Scientist: The target is a DUF2493 domain-containing protein from Pseudomonadota: MTIIVCGGRHFSNYSYLHGFLNCLNIIRPITRIRHGNASGADTYADEWARNLGIPREPCPAHWVRYGKAAGPIRNGDMLSMGDVDLVVAFPGGRGTADMVEQAKAAGVGVILA

The starting nanobody, numbered sequentially, is: QVQLQESGGGLVQAGGSLRLSCAASRSDFILAMMNWYRQPPGMQRELVATITLGDNTNYADSVKGRFTISRDRARNTVYLQMNSLKPEDTGVYYCNAFAVSRRTGAIGVYWGQGTQVTVSS

Backbone model:
């Protein structure tokens, strides 16, 4: 499956995130991950996928171009690129809450890690 | 929806033993994987033990040889037998389940409320 990973930029429990994704991968194989290319959860998910040879799709926000709207626009883009089976949300703030809200509105399943 | 309830926590002296239980509510979900996590005081949550539907088990290095995860399918309950306990094993122990809907195939992840384990020296 293709998953979006989100979470806080200051999320620091990399062992928890790696273990959680390992458990999920056993139940339903993860074939591609998408993330916002931020620090914290996004970076740890990228590292997890890289270590396993799983394709990664970093989707950075365009802060200079869109200002405060950049995060929500990027989150919508990640969903609209298609083929997303699940959003996995690690603890985070406003950006993570926005990702979860948009996923629910798009009918994409959400796991709160 | 799956509800998880931990029990069996308490105070025990170093070298002692304790058995945790996690009872899962009946539902249309398959419990594909059950986990025990712990959170030591002032520290981050860590995975302790895993059991799959096929009874494959995994353990954190810090508990290997001392802890055993098992299940009773008839009671829909997972256990953590903790032997040779150390003060470092002190923390809140959480039951966790990765479940799959029989109807839709959707994945759900569920947590218990936690049970306190305190190991005195």
């Amino acid at each position: 499956m293709t998953i979006i990973v989100c979470g806080g930029r200051h999320f620091s429990n990399y062992s928890y995130l790696h273990g959680f994704l390992n458990c999920l991968n056993i139940i339903r194989p993860i074939t591609r991950i998408r993330h916002g290319n931020a620090s914290g959860a996004d970076t740890y998910a990228d590292e997890w996928a890289r270590n396993l040879g799983i394709p990664r799709e970093p989707c950075p926000a365009h802060w200079v171009r869109y200002g405060k709207a950049a995060g929500p626009i990027r989150n919508g883009d990640m969903l609209s690129m298609g083929d997303v089976d699940l959003v996995v949300a690690f603890p985070g703030g406003r950006g993570t809450a926005d990702m979860v809200e948009q996923a629910k509105a798009a009918g994409v399943g959400v796991i709160l890690a | 929806q799956v509800q998880l309830q931990e029990s069996g926590g308490g105070l025990v002296q170093a070298g002692g033993s304790l058995r945790l239980s996690c009872a899962a509510s009946r539902s249309d979900f398959i419990l594909a994987m059950m986990n025990w996590y712990r959170q030591p005081p002032g520290m981050q949550r860590e995975l302790v033990a895993t059991i799959t539907l096929g009874d494959n088990t995994n353990y954190a290095d810090s508990v290997k040889g001392r802890f055993t995860i098992s299940r009773d399918r008839a009671r829909n309950t997972v256990y953590l037998q903790m032997n040779s306990l150390k003060p470092e094993d002190t923390g809140v122990y959480y039951c966790n389940a990765f479940a799959v809907s029989r109807r839709t195939g959707a994945i759900g992840v569920y947590w218990g409320q936690g049970t306190q384990v305190t190991v005195s020296s």

Colleague: Every structure and outcome here is a computed prediction, and none is a laboratory measurement.

Scientist: What does N35A+F98T+V109L do to the nanobody?

Colleague: The modelled interaction gets much weaker, with no reliable pose. In the parent, CDR1's N35 grazes target C23, while in CDR3, F98 rests on target F20, C23, L24 and I27, and V109 on F20 and I111. Small, polar threonine may cover that greasy patch poorly, but the edits can't be judged separately.

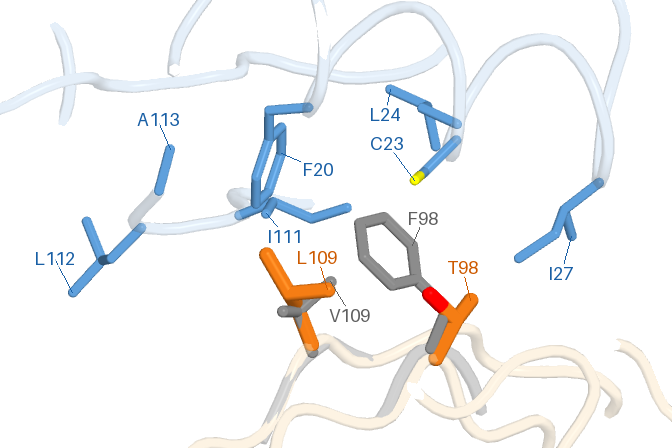
F98T and V109L on the parent's pose near target F20, C23, L24, I27 and I111, with old side chains gray, new ones orange and target residues blue. Each close-up shows one of several predicted models, with close polar atoms joined by dashes; the text follows the consensus of the predictions, so the two can differ.

Scientist: What about V100E, in CDR3?

Colleague: The modelled interaction stays about level. V100 only brushes target I27 and R28, whereas glutamate forms a salt bridge with R28. The cost of shedding water may offset that pairing. The parent stays.

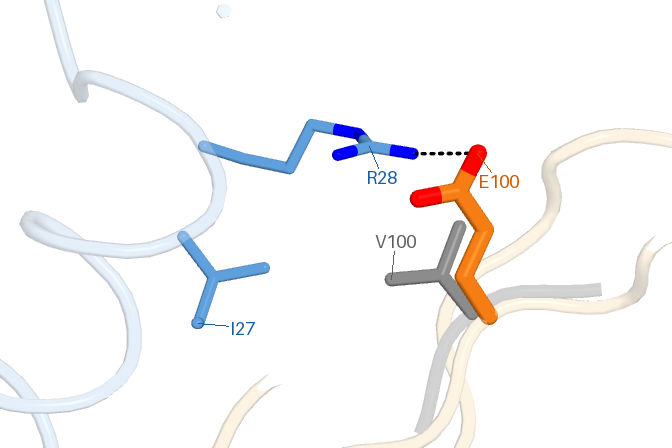
V100E beside target I27 and R28.

Scientist: And I107D, in the same loop?

Colleague: It is expected to hurt badly. I107 lies against target L24, R28 and I111, and with aspartate no dependable pose emerges. Despite the nearby arginine, the site probably needs nonpolar bulk.

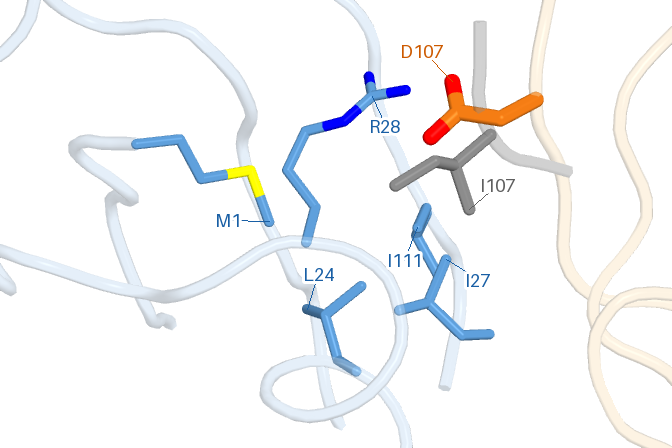
I107D on the parent's pose, near target L24, R28 and I111.

Scientist: How does N35V fare?

Colleague: The modelled interaction gets stronger, making this candidate the parent. Valine grazes target C23 just as asparagine does, so contacts don't explain the gain. A nonpolar side chain may simply sit better here.

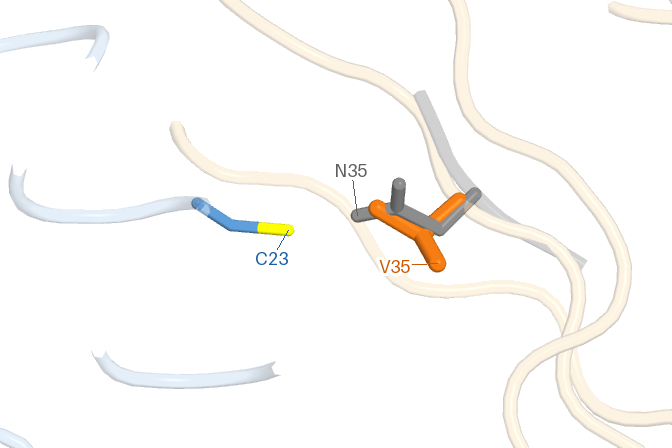
N35V next to target C23.

Scientist: What happens with G105L?

Colleague: No real change is expected, and glycine stays. This CDR3 position hydrogen-bonds to target R28 through its backbone, which leucine does equally, with no new contact from its side chain.

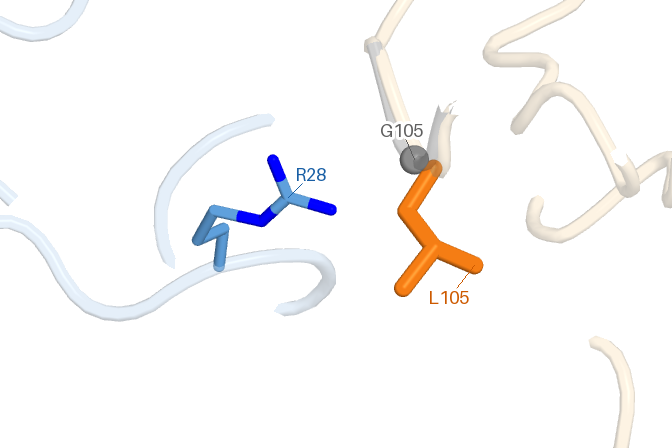
G105L with target R28.

Scientist: What comes of M33I+F98Y+V109A?

Colleague: A much weaker modelled interaction, without a trustworthy pose. In the parent, CDR1's M33 covers target C23, I26 and I27. The edits put a branched side chain there, add a hydroxyl at 98 and trim V109's reach toward target F20 and I111. Any could disturb the hydrophobic fit.

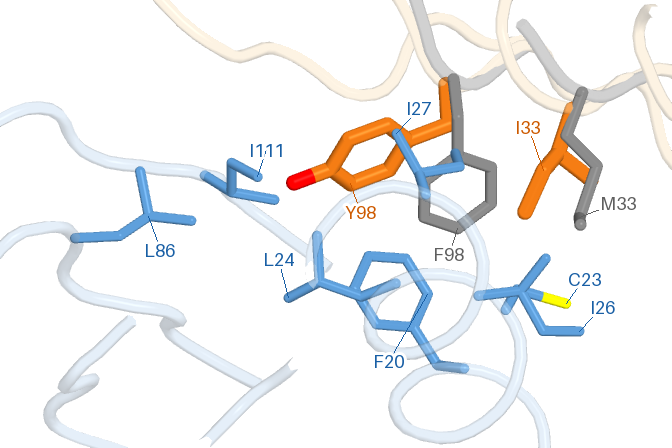
F98Y and M33I on the parent's pose, near target F20, C23, L24, I26 and I27.

Scientist: And M33T+V35F+I107W?

Colleague: That is expected to hurt greatly, and the prediction settles on no pose. Threonine offers the target helix less nonpolar surface than methionine, while the large rings might crowd target C23 or the site by L24 and I111. Their separate effects are unknown.

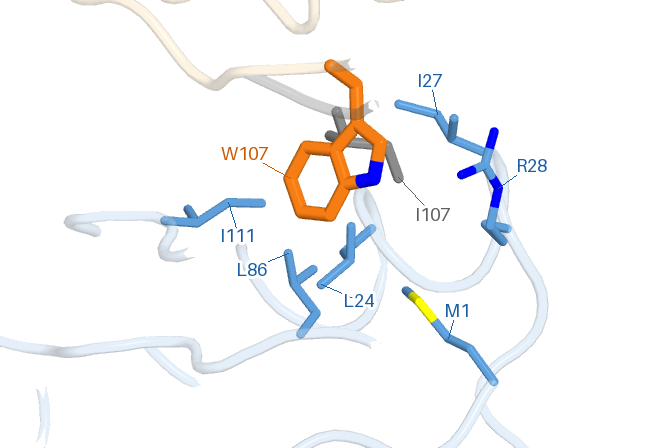
I107W on the parent's pose, near target L24, I27, R28 and I111.

Scientist: What does V100E do with V35 in place?

Colleague: The modelled interaction is essentially unchanged, so the parent stands. Glutamate rests against target R28 and forms the salt bridge, but binder I107 loses touch with target L24 and I111. Those changes may cancel.

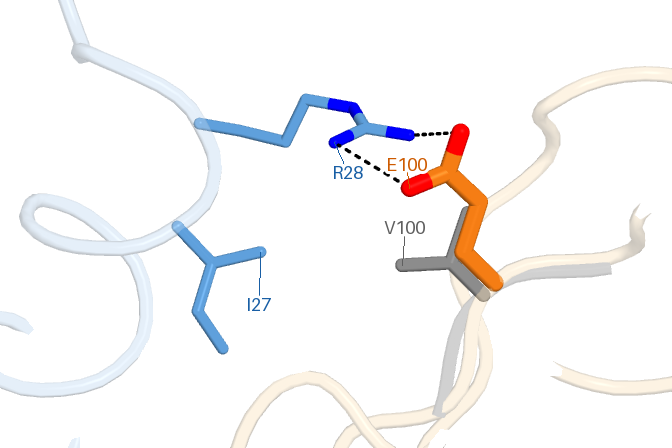
V100E alongside target I27 and R28.

Scientist: How about F98L alone?

Colleague: The modelled interaction weakens sharply. The ring's contacts with target F20, C23, L24 and I27 give way to an uncertain pose. Leucine is hydrophobic but smaller, and perhaps underfills the space in this parent.

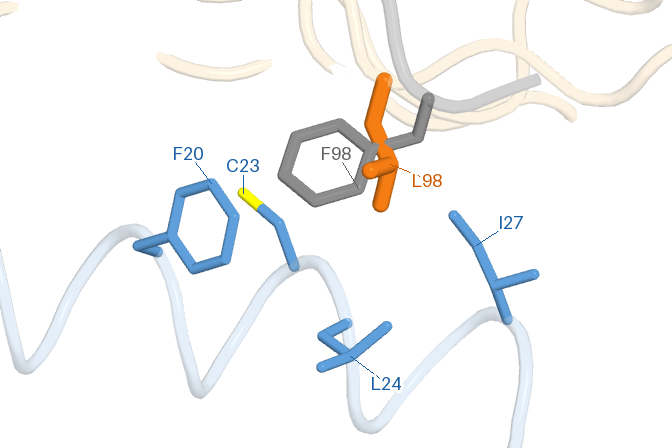
F98L with target F20, C23, L24 and I27.

Scientist: And V35N+F98L+R103S?

Colleague: This candidate is expected to hurt. The pose shifts, with L98 reaching the same target residues as F98. Binder M33 leaves target I26 and I27 for Y16, G19 and F20, and framework Y37 loses target Y16, which N35 now skims. CDR3 position 103 makes no consistent contact either way. Undoing the helpful valine may contribute, but that isn't isolated.

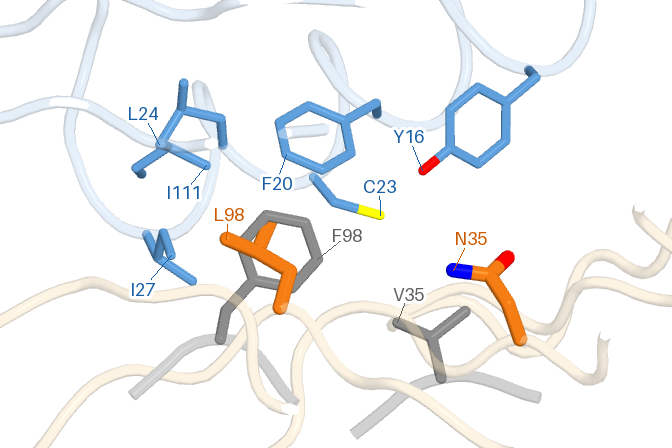
F98L and V35N near target Y16, F20, C23, L24 and I27.

Scientist: What about T52Y, in CDR2?

Colleague: It is expected to hurt a great deal. Yet tyrosine leans on target I26, which threonine scarcely reaches, binder I107 gains target I27, and framework W111 hydrogen-bonds to the backbone of target L112. The contacts don't explain the loss, and show that touching more needn't mean fitting better.

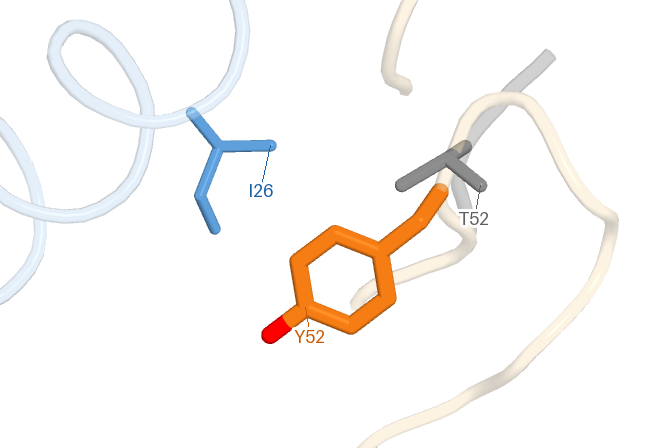
T52Y beside target I26.

Scientist: Where does T52E+F98L+V100L lead?

Colleague: To a stronger modelled interaction, and a new parent. E52 trades a faint touch on target I26 for packing against C23, L100 settles on target I27, and L98 retains the ring's partners. The pose shifts: binder M33 moves from target I26 and I27 to Y16, G19 and F20, and binder Y37 releases Y16. Since F98L alone is expected to hurt, leucine seems to depend on its companions, though neither can be singled out.

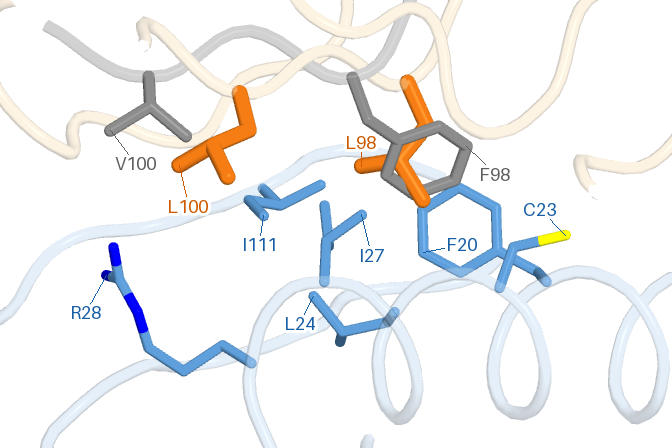
F98L and V100L near target F20, C23, L24, I27 and R28.

Scientist: What does L53I do?

Colleague: It is expected to help, and is carried forward. Both side chains at this CDR2 position lie on target I26. Isoleucine's branching nearer the backbone may suit that surface, though the contacts show no difference.

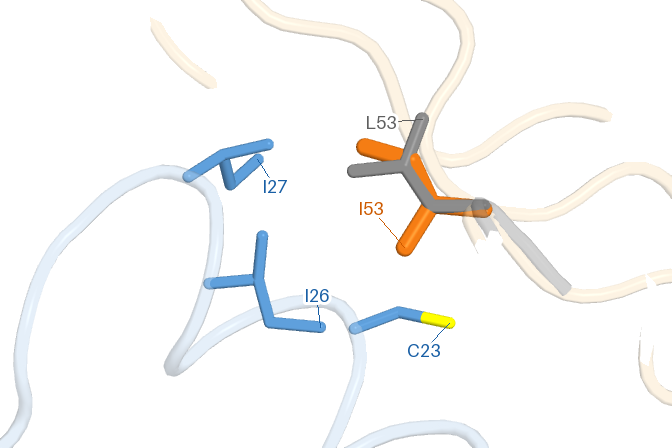
L53I near target C23, I26 and I27.

Scientist: And I107P?

Colleague: The modelled interaction gets weaker, so isoleucine stays. I107 now spans target L24, I27, R28 and I111, while proline holds only L24. Its compact ring probably lacks the reach, and may constrain the loop.

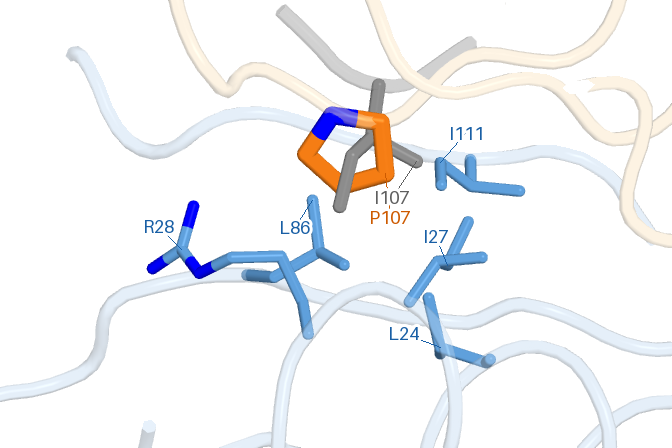
I107P near target L24, I27, R28 and I111.

Scientist: How does L98R fare?

Colleague: It is expected to hurt severely, leaving no credible pose. L98 nestles against target F20, C23 and L24, where a long, positively charged side chain would probably be buried without a partner.

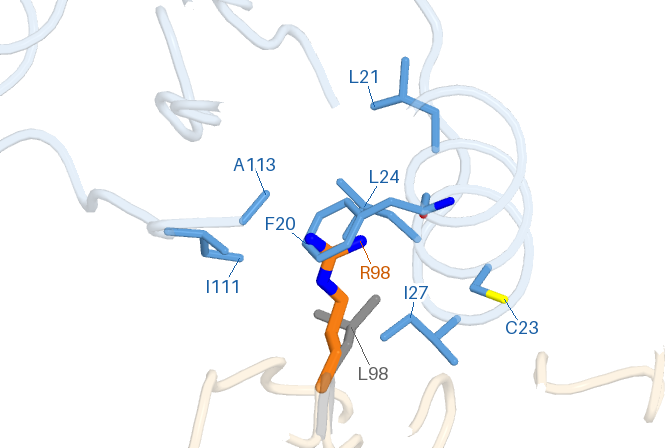
L98R on the parent's pose, near target F20, C23, L24 and I27.

Scientist: What about E52I?

Colleague: The modelled interaction becomes far weaker, and the edit is dropped. E52 lies against target G19 and C23, whereas isoleucine meets I27 in a different pose. Glutamate's flexible, unbranched chain may fit this stretch of helix better, although no salt bridge is involved.

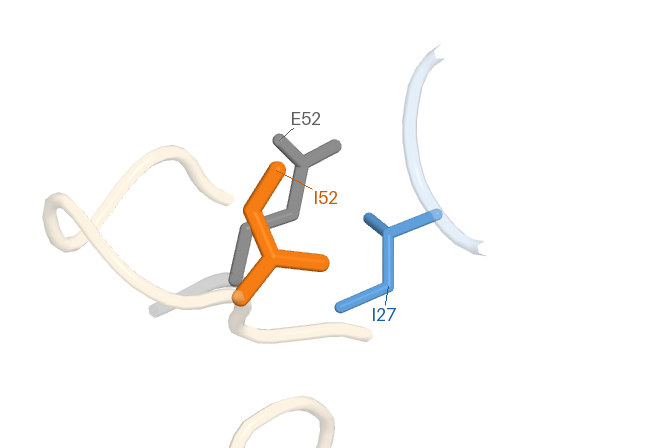
E52I with target I27, the old binder laid onto the new pose.

Scientist: Which design comes out best overall?

Colleague: The one carrying N35V+T52E+L53I+F98L+V100L. Its modelled interaction is far stronger than the starting design's, with a confidently predicted interface: QVQLQESGGGLVQAGGSLRLSCAASRSDFILAMMVWYRQPPGMQRELVATIEIGDNTNYADSVKGRFTISRDRARNTVYLQMNSLKPEDTGVYYCNALALSRRTGAIGVYWGQGTQVTVSS

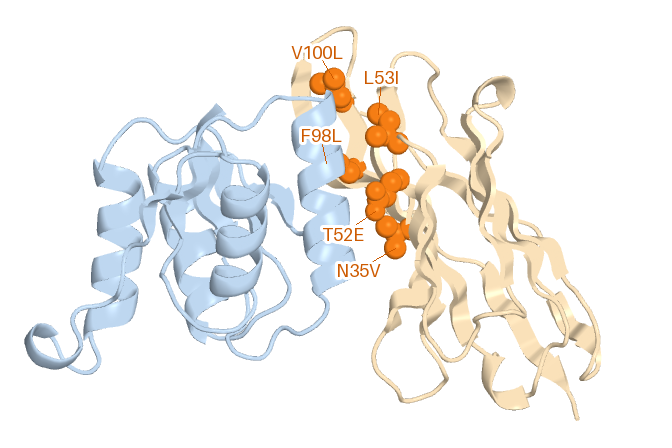
The whole final complex, with the target pale blue, the binder pale orange and side chains that differ from the start as orange spheres.

Scientist: So what does this target want from a binder?

Colleague: The predictions favor nonpolar cover along the target's helical face from Y16 to I27, extending to strand residue I111. Binder M33 takes Y16, G19, F20 and C23, with framework L47 also on Y16. In CDR3, L98 covers F20, C23 and L24, I107 spans L24, I27, R28 and I111, and V109 meets F20 and I111. Binder A32 and L100 rest on I27, and position 105 holds R28 through its backbone.

They also favor valine at binder position 35, isoleucine at 53 against target I26, and glutamate at 52 against target G19 and C23. Leucine at 98 is favored only in the company of E52 and L100. A salt bridge from 100 to target R28 brings no predicted gain. The things to avoid are arginine at 98, aspartate or proline at 107, and tyrosine or isoleucine at 52.